Side-chain swaps in a nanobody designed against leucyl/phenylalanyl-tRNA--protein transferase

Target, a bacterial leucyl/phenylalanyl-tRNA--protein transferase: MVTERSAGARQCRLVPPEFLGNLLDQNPFPDPRQANSDGLLAYGGGLEPERLLAAYAQGVFPWYESSPILWYSPDPRAVLFPEELRINRSLAKSLRRHRYALTMDSDFRGVIEACAQTPRPGQSGTWINEAMIEAYCALHALGFAHSVEARLEGELVGGIYGLSLGAAFFGESMFSRRSDASKVALVALVERMRSWGFHVLDCQAHTPNTEAMGAVLWPREAFLELLAVALEAPTRCGTWELAEPPQNRRPGESHGGGADGE

Starting nanobody (VHH): QVQLQESGGGLVQAGGSLRLSCAAAGRTSGIIGTGWFRQAPGKEREFVGTMFLRSGSTYYADSVKGRFIISRDNAKNTVYLQMNSLKPEDTAVYYCAALGSGGGLFYRAGYWGQGTQVTVSS

The predicted pose of the binder on its target:
């Protein structure tokens, strides 16, 4: 039940990075440099929370329509540095209008299901199948997966979801049913990441949308070292919230946005 | 805040070499790496290479791998980009940037200098 999963992630805490050591030892993946030219590294196994967390910690993620599970580590890797988020004039105007009500972690299942229902050019099915939805909802209940919801008049019209480990966030997918709704959600996510000192948002593969928002291509090996450094930080596990309601501040500019202001 | 100053650009013949410098001043604690980027006229800024300061590991874009070498001088808080076997397509403004770590606003990833022009004539 969604309530039981939400209750399991009720309290936010900082989990020391040592928890990853055991996960990595028990869930090894081949060296990501062995991935083929399409980024395919391995196949098979399951989507247990421990296996998923270990995969992301090694720069590996699942992407498949039907069994067996396919595991990828692409080269180059698309990354967004929080300080390099690009907000063009149109998006800045949308942000100042405060058109959407924004929350974090209030409807993770709604966000991932909406992402799964979004048509993709050139694809007959969706890589966000039912097994993936259940697996990421389980990670959300455990406090490692997070969402930002954008609502208009109470209706979910945009959002983004992903995973958090250490100072890295792995952006999985986003959807938009109204102008700029997903981009507004991404800005809110990135501003929260900045306030918490996150190093990187992993976009996995290059897309025009992520490029427009400031994502850059890095060699996989450089990304993997960036990730290793980020994973030395504690993981913010639990239910996330936005810091405070947006006000008349310039979009993309954030100073001392730490939660408690101590 | 860290402040970065690039220097060492100039005009060079194809096949020649240049060494760029990226000097850091101000607060440098918590910087995890120094990256080099370039921007040719009418193009987006692109990754050239990076050095992770703790490990000393370096990584390069495929277009420059084997020709460019990143090194450092910790006493001077300076990172270098040695550019060898230069080609006309290496012509660009070159920028260095600090990659920050840690929480809060102590560091700004991607803080850019003003850049240094490198022109490679055929």
């Amino acid at each position: 039940m969604v309530t039981e999963r939400s209750a399991g992630a009720r309290q936010c805490r900082l989990v020391p990075p040592e928890f990853l050591g055991n996960l990595l030892d028990q869930n090894p993946f081949p060296d990501p440099r062995q991935a083929n030219s399409d980024g395919l590294l391995a196949y098979g196994g399951g989507l247990e929370p421990e296996r998923l967390l270990a995969a992301y910690a090694q720069g590996v993620f699942p992407w498949y329509e039907s069994s067996p599970i396919l595991w990828y580590s692409p080269d180059p890797r698309a990354v967004l540095f929080p300080e390099e988020l690009r907000i063009n004039r149109s998006l800045a105007k949308s942000l100042r209008r405060h058109r959407y009500a924004l929350t974090m972690d209030s409807d993770f299942r709604g966000v991932i299901e909406a992402c799964a229902q979004t048509p993709r050019p050139g694809q007959s099915g969706t890589w966000i199948n039912e097994a993936m939805i259940e697996a990421y909802c389980a990670l959300h209940a455990l406090g490692f997966a997070h969402s930002v919801e954008a609502r208009l008049e109470g209706e979910l019209v945009g959002g983004i979801y992903g995973l958090s480990l250490g100072a890295a966030f792995f952006g999985e997918s986003m959807f938009s049913r109204r102008s700029d709704a997903s981009k507004v959600a991404l800005v809110a996510l990135v501003e929260r990441m900045r306030s918490w000192g996150f190093h990187v948002l992993d976009c996995q593969a290059h897309t025009p949308n992520t490029e427009a928002m400031g994502a850059v291509l890095w060699p996989r090996e450089a990304f993997l070292e960036l990730l290793a450094v980020a994973l030395e930080a504690p993981t913010r596990c639990g239910t996330w919230e936005l810091a405070e309601p947006p006000q008349n501040r310039r979009p993309g500019e954030s100073h001392g946005g730490g939660a408690d202001g101590e | 805040q860290v402040q970065l100053q690039e220097s060492g650009g100039g005009l060079v013949q194809a096949g020649g070499s240049l060494r760029l410098s990226c000097a850091a001043a101000g607060r440098t604690s918590g910087i995890i790496g120094t990256g080099w980027f370039r921007q040719a006229p009418g193009k987006e800024r692109e990754f050239v290479g990076t050095m992770f300061l703790r490990s000393g590991s370096t990584y390069y874009a495929d277009s420059v791998k084997g020709r460019f070498i990143i090194s450092r001088d910790n006493a001077k808080n300076t990172v270098y980009l040695q550019m060898n076997s230069l080609k006309p397509e290496d012509t660009a403004v070159y920028y260095c940037a600090a990659l920050g770590s840690g929480g809060g606003l102590f560091y700004r990833a991607g803080y850019w200098g003003q850049g240094t022009q490198v022109t490679v004539s055929s």

Residues are numbered sequentially along each chain, not by an antibody scheme. The site on the target includes a helical face bearing E221, A222, E225, L226, V229 and E232, and a strand bearing V216 and W218. Loops contribute F81, E83, E84, R86, G197, H199 and P234, among others, so the surface mixes acidic side chains with nonpolar ones.

All structures and changes in binding described here are computed by a model, not measured. Each trial applies one or more swaps to the reference, the best design up to that point. The first reference is the starting nanobody, which the model cannot place on the target with confidence.

Trial 1, Y59L in CDR2, comes out behind in the prediction. Neither the tyrosine nor the smaller, nonaromatic leucine gives a dependable pose, so contacts cannot explain the difference. Y59 stays.

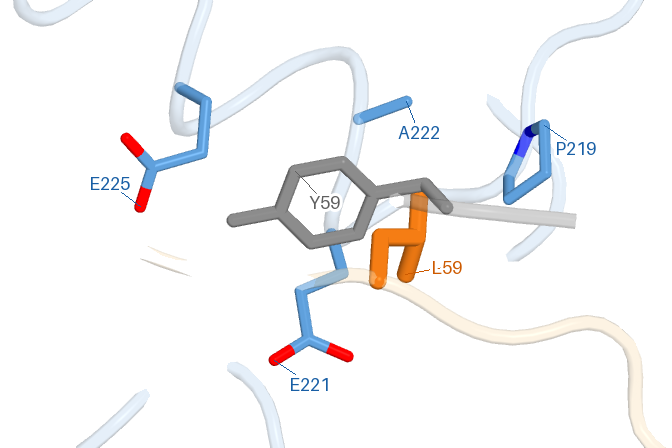
Y59L near target P219, E221, A222 and E225, with the old side chain in gray, the new one in orange and target residues in blue. The close-ups each come from a single predicted structure, whose polar contacts are dashed; the text follows the consensus of the predictions, so the two can differ.

Trial 2, S57N in CDR2, is predicted to be helpful. The nanobody now takes a defined position, where N57 rests against the target's helical E225 and hydrogen-bonds to it. The amide of asparagine reaches farther than a serine hydroxyl and may be better placed to donate to this carboxylate. The variant becomes the reference.

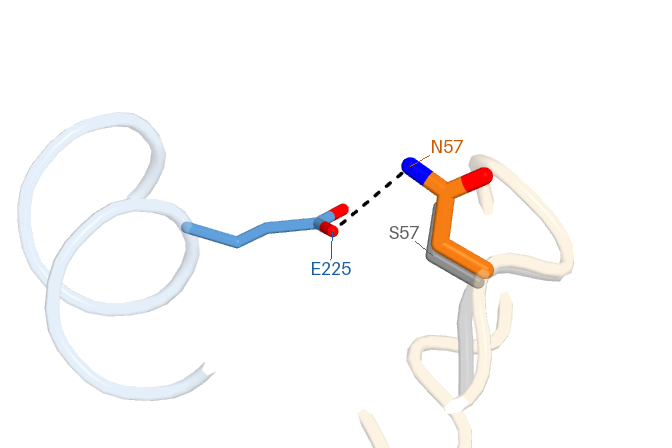
S57N with target E225.

In trial 3, the CDR3 swap S101L is expected to reduce affinity. Serine sits against target H199, whereas leucine only grazes H199 and V229. Binder Y107 gains contact with target E84, but this does not make up the deficit. The bulkier, nonpolar side chain may fit poorly beside the histidine, and S101 is retained.

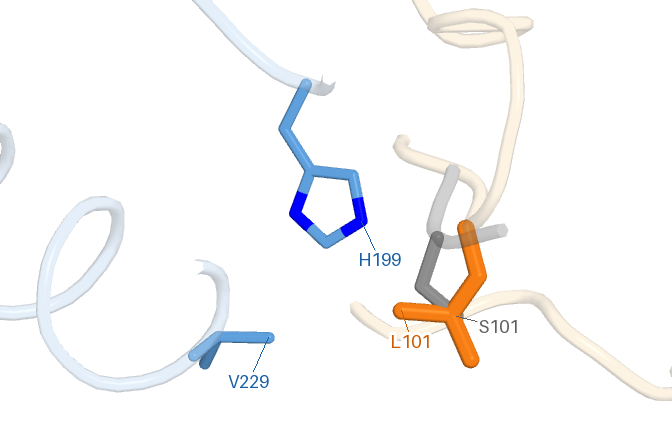
S101L with target H199 and V229.

Trial 4, Y59F, is predicted to destabilize the complex severely. In the reference, Y59 lies along target E221, A222 and E225 and hydrogen-bonds to E225; with phenylalanine, no reliable pose remains. Because the swap removes only the hydroxyl, that hydrogen bond probably helps hold CDR2 on the helix. The leucine of trial 1 also lacks this group. The swap is dropped.

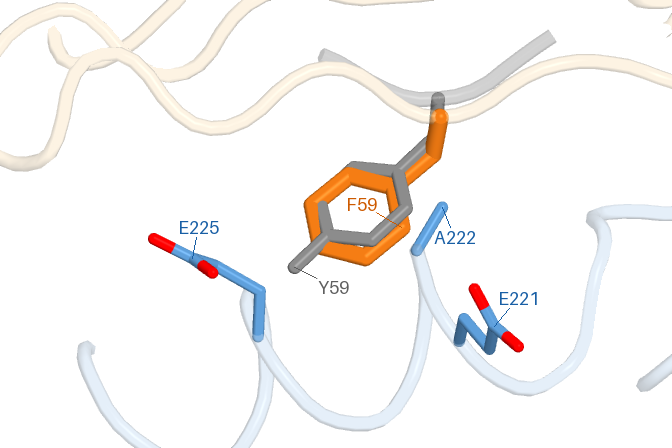
Y59F with target E221, A222 and E225.

Trial 5, G104A in CDR3, is predicted to be harmless, with no clear gain. Glycine brushes target G197, F198 and H199, while alanine brushes E83. Neither engages the surface closely, which may be why an added methyl group matters little. The reference keeps G104.

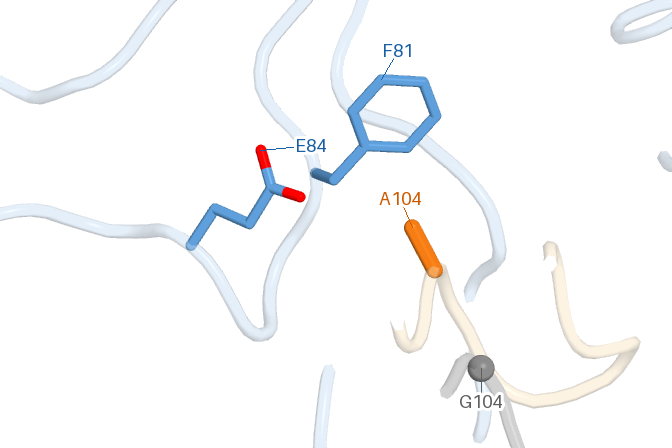
G104A with target F81 and E84, the old binder overlaid on the new pose.

Trial 6 combines S55Y+Y59F in CDR2, and the predicted effect is strongly negative. Binder S55 and Y59 both hydrogen-bond to target E225 in the reference, and the variant cannot be placed reliably. Y59F alone already causes a large loss, so all that can be said of S55Y is that it fails to rescue it. Neither swap is kept.

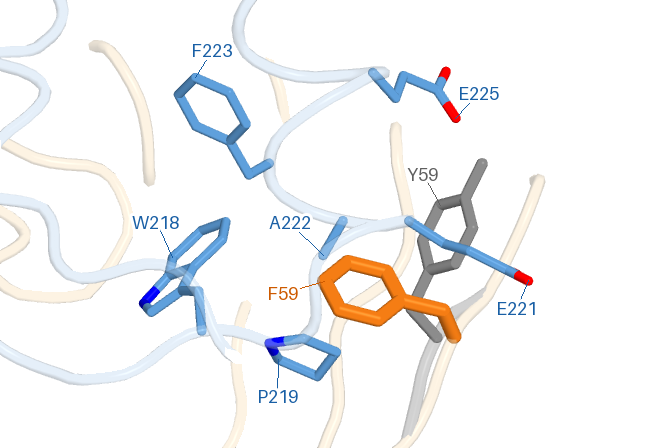
Y59F of the S55Y+Y59F variant, overlaid on the earlier pose, with target W218, E221, A222 and E225.

Trial 7, F106G+R108A in CDR3, comes out ahead in the prediction. Position 106 makes only glancing contact with target E83, with or without its ring. R108 also just skims E83, despite their opposite charges, whereas A108 settles against it. Removing bulky side chains that do little may let the loop approach more closely, although the credit cannot be divided between the swaps. Both enter the reference.

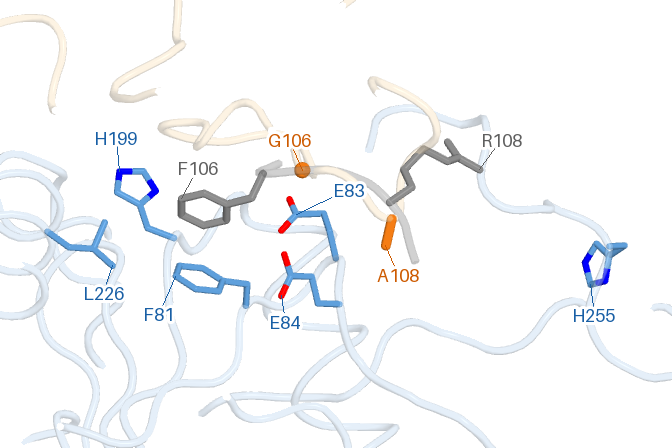
F106G+R108A with target F81, E83, E84, H199 and L226.

In trial 8, N57Y+Y107F is predicted to be very harmful. Beforehand, N57 hydrogen-bonds to target E225 and Y107 in CDR3 leans on target E84; afterward, the pose is uncertain. A large ring in place of the amide, the loss of the hydroxyl at 107, or both could be responsible. The reference is unchanged.

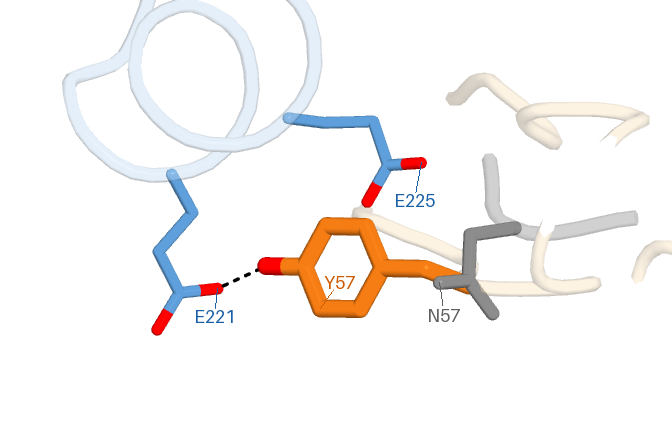
N57Y with target E221 and E225.

Trial 9, F52W in CDR2, is expected to reduce affinity sharply. F52 lies against E225 and L226 on the target helix, and the tryptophan variant has no trustworthy pose. Since both residues are aromatic, the larger indole may simply not fit the space. F52 stays.

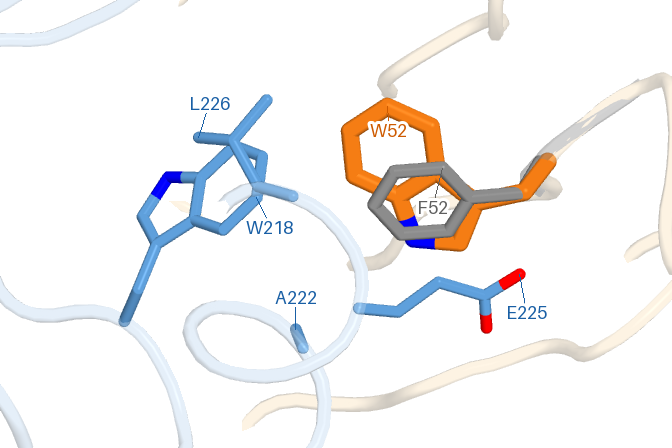
F52W overlaid on the earlier pose, with target W218, A222, E225 and L226.

Trial 10, G104S, comes out about level in the prediction. Glycine has marginal contact with target E83 and R194, and serine with E83 alone. As with alanine, a small side chain seems to be tolerated here without contributing, and the swap is not carried forward.

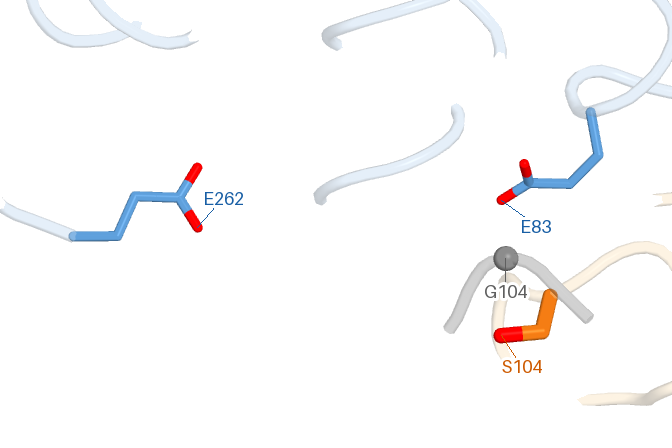
G104S with target E83 and E262.

For trial 11, F52L+S101D, the predicted effect is large and negative. In the reference, F52 contacts target E225 and L226, while S101 touches target H199 and hydrogen-bonds to it through the binder backbone. The variant loses its defined placement. Leucine gives up a flat aromatic face and aspartate brings negative charge to an acidic site, so either could contribute. Both are discarded.

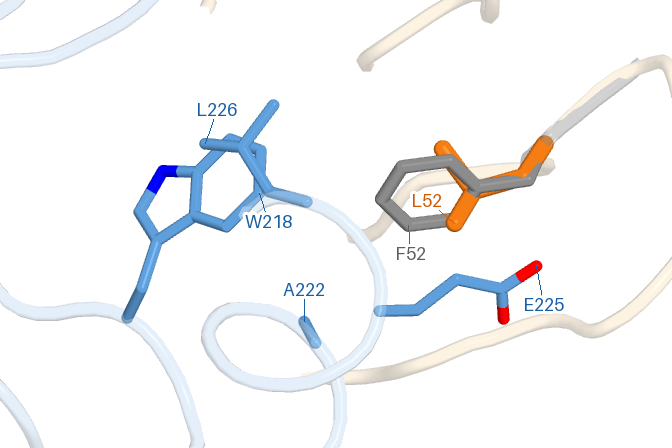
F52L overlaid on the earlier pose, with target W218, A222, E225 and L226.

Trial 12, F52R, falls far behind in the prediction. The ring's packing against target E225 and L226 gives way to an unresolved pose. Arginine could in principle pair with a glutamate, but a flexible, charged chain is probably a poor partner for the nonpolar L226. The reference stands.

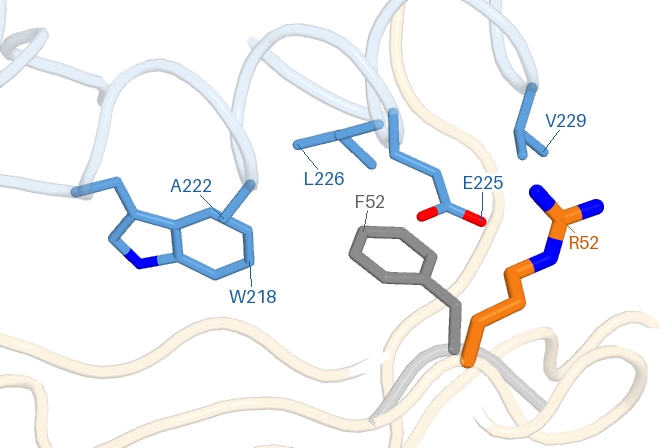
F52R overlaid on the earlier pose, with target W218, E225, L226 and V229.

Trial 13, F52V, is predicted to destabilize the complex greatly, and again no convincing pose emerges. Valine is nonpolar but may be too short to reach target E225 and L226 as phenylalanine does. With larger, smaller and charged replacements all faring badly, the position appears to need the size and shape of the phenyl ring, which is kept.

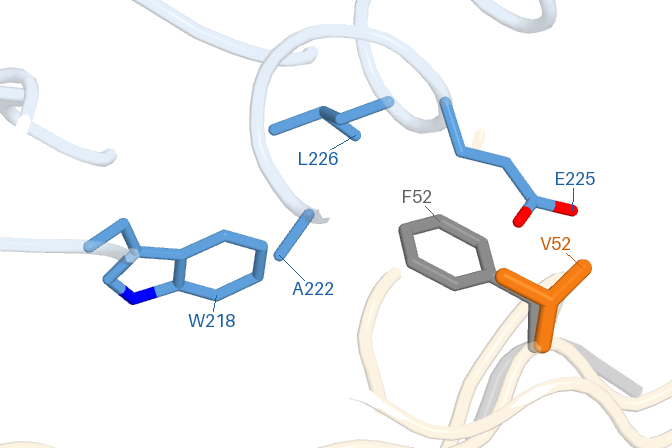
F52V overlaid on the earlier pose, with target W218, A222, E225 and L226.

In trial 14, N57D is predicted to be highly harmful. Asparagine hydrogen-bonds to target E225, whereas the aspartate variant cannot be positioned with confidence. The two residues are nearly the same shape, so the likely cause is chemical: a donor is replaced by a carboxylate that would repel the glutamate. N57 is retained.

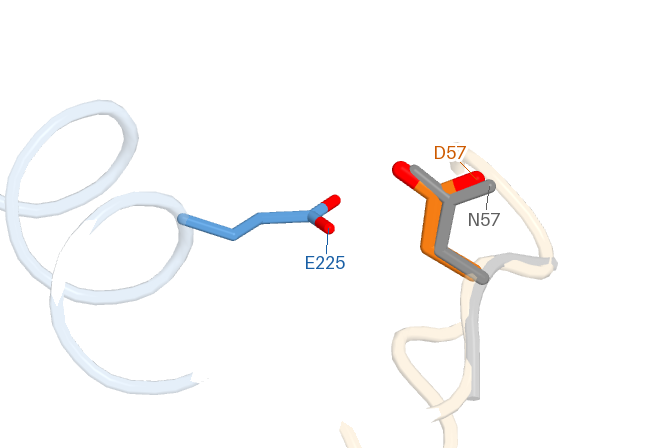
N57D overlaid on the earlier pose, with target E225.

Trial 15, G33F in CDR1, is expected to enhance affinity greatly. Glycine has no persistent contact with the target, while phenylalanine nestles against target F81, W218 and L226. The pose shifts and brings in new framework contacts: binder F37 meets target V216 and W218, and binder R45 forms a salt bridge with target E84. The gain probably reflects both the covering of a hydrophobic patch and the new seating of the nanobody. This variant becomes the reference.

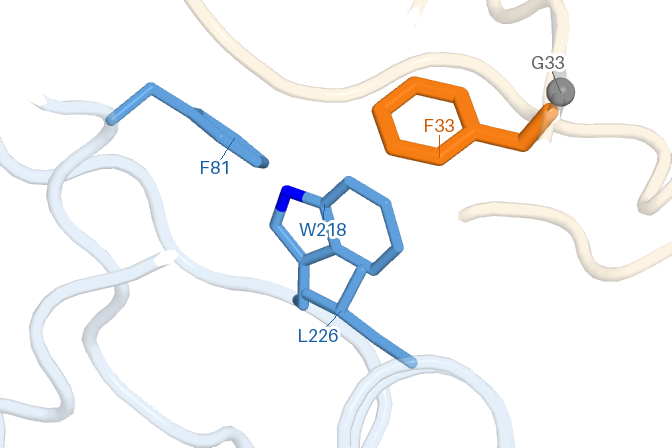
G33F with target F81, W218 and L226.

Trial 16, G106D+Y107H, comes out behind in the prediction. In the reference, the G106 backbone hydrogen-bonds to target H199, and Y107 lies among target A167, G197, A233 and P234, hydrogen-bonding to the P234 backbone. The variant shifts its pose. D106 only grazes target W196 and G197, while H107 rests on target R194 and hydrogen-bonds to its backbone and to E83. Binder I32 gains contact with target H199, but binder L105 leaves P234 and binder A108 loses its backbone hydrogen bond with G197. The new contacts apparently do not repay the disturbance of CDR3, though neither swap is tested alone. Neither is kept.

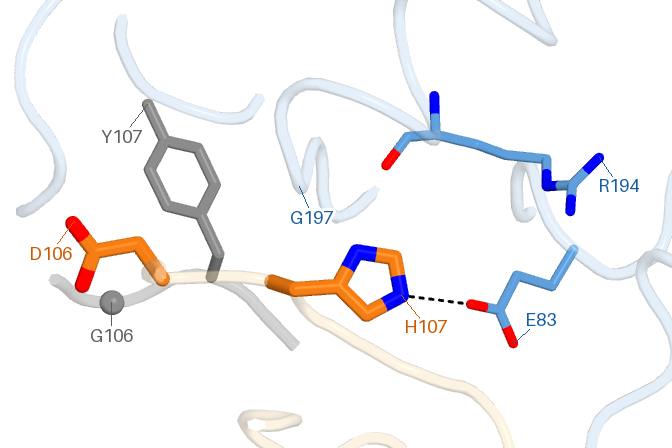
G106D+Y107H with target E83, R194 and G197, the old binder overlaid on the new pose.

The best design overall is that of trial 15, carrying G33F+S57N+F106G+R108A. It comes out far ahead of the starting nanobody in the prediction, and its interface is modelled with confidence.

Final nanobody: QVQLQESGGGLVQAGGSLRLSCAAAGRTSGIIFTGWFRQAPGKEREFVGTMFLRSGNTYYADSVKGRFIISRDNAKNTVYLQMNSLKPEDTAVYYCAALGSGGGLGYAAGYWGQGTQVTVSS

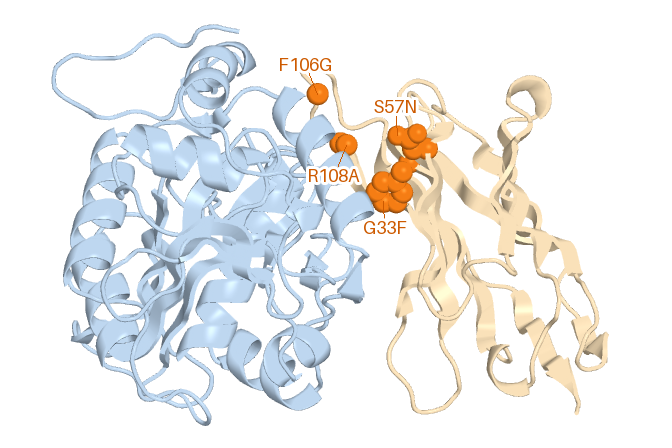
The whole final complex, with the target in pale blue, the binder in pale orange and side chains that differ from the start as orange spheres.

Against this target, the predictions favor an aromatic core bordered by hydrogen-bond donors. Binder F33 covers the target patch of F81, W218 and L226, and binder F37, F47, T50 and F52 also gather on W218. At position 52, phenylalanine is strongly preferred to tryptophan, valine or arginine. Target E225 is met by binder S55, N57 and Y59, and single swaps support an amide at 57 and a tyrosine hydroxyl at 59. Salt bridges link binder E44, R45 and R54 to target R86, E84 and E232, respectively, although no trial tests them directly.

In CDR3, the predictions favor the small pair G106 and A108, whose backbones bond to target H199 and G197, on either side of a Y107 that reaches P234. Position 101 does better with serine than leucine, while 104 accepts glycine, alanine or serine. The changes to avoid are removing donors or adding negative charge beside target E225, reshaping the ring at binder position 52, and putting aspartate and histidine together at 106 and 107.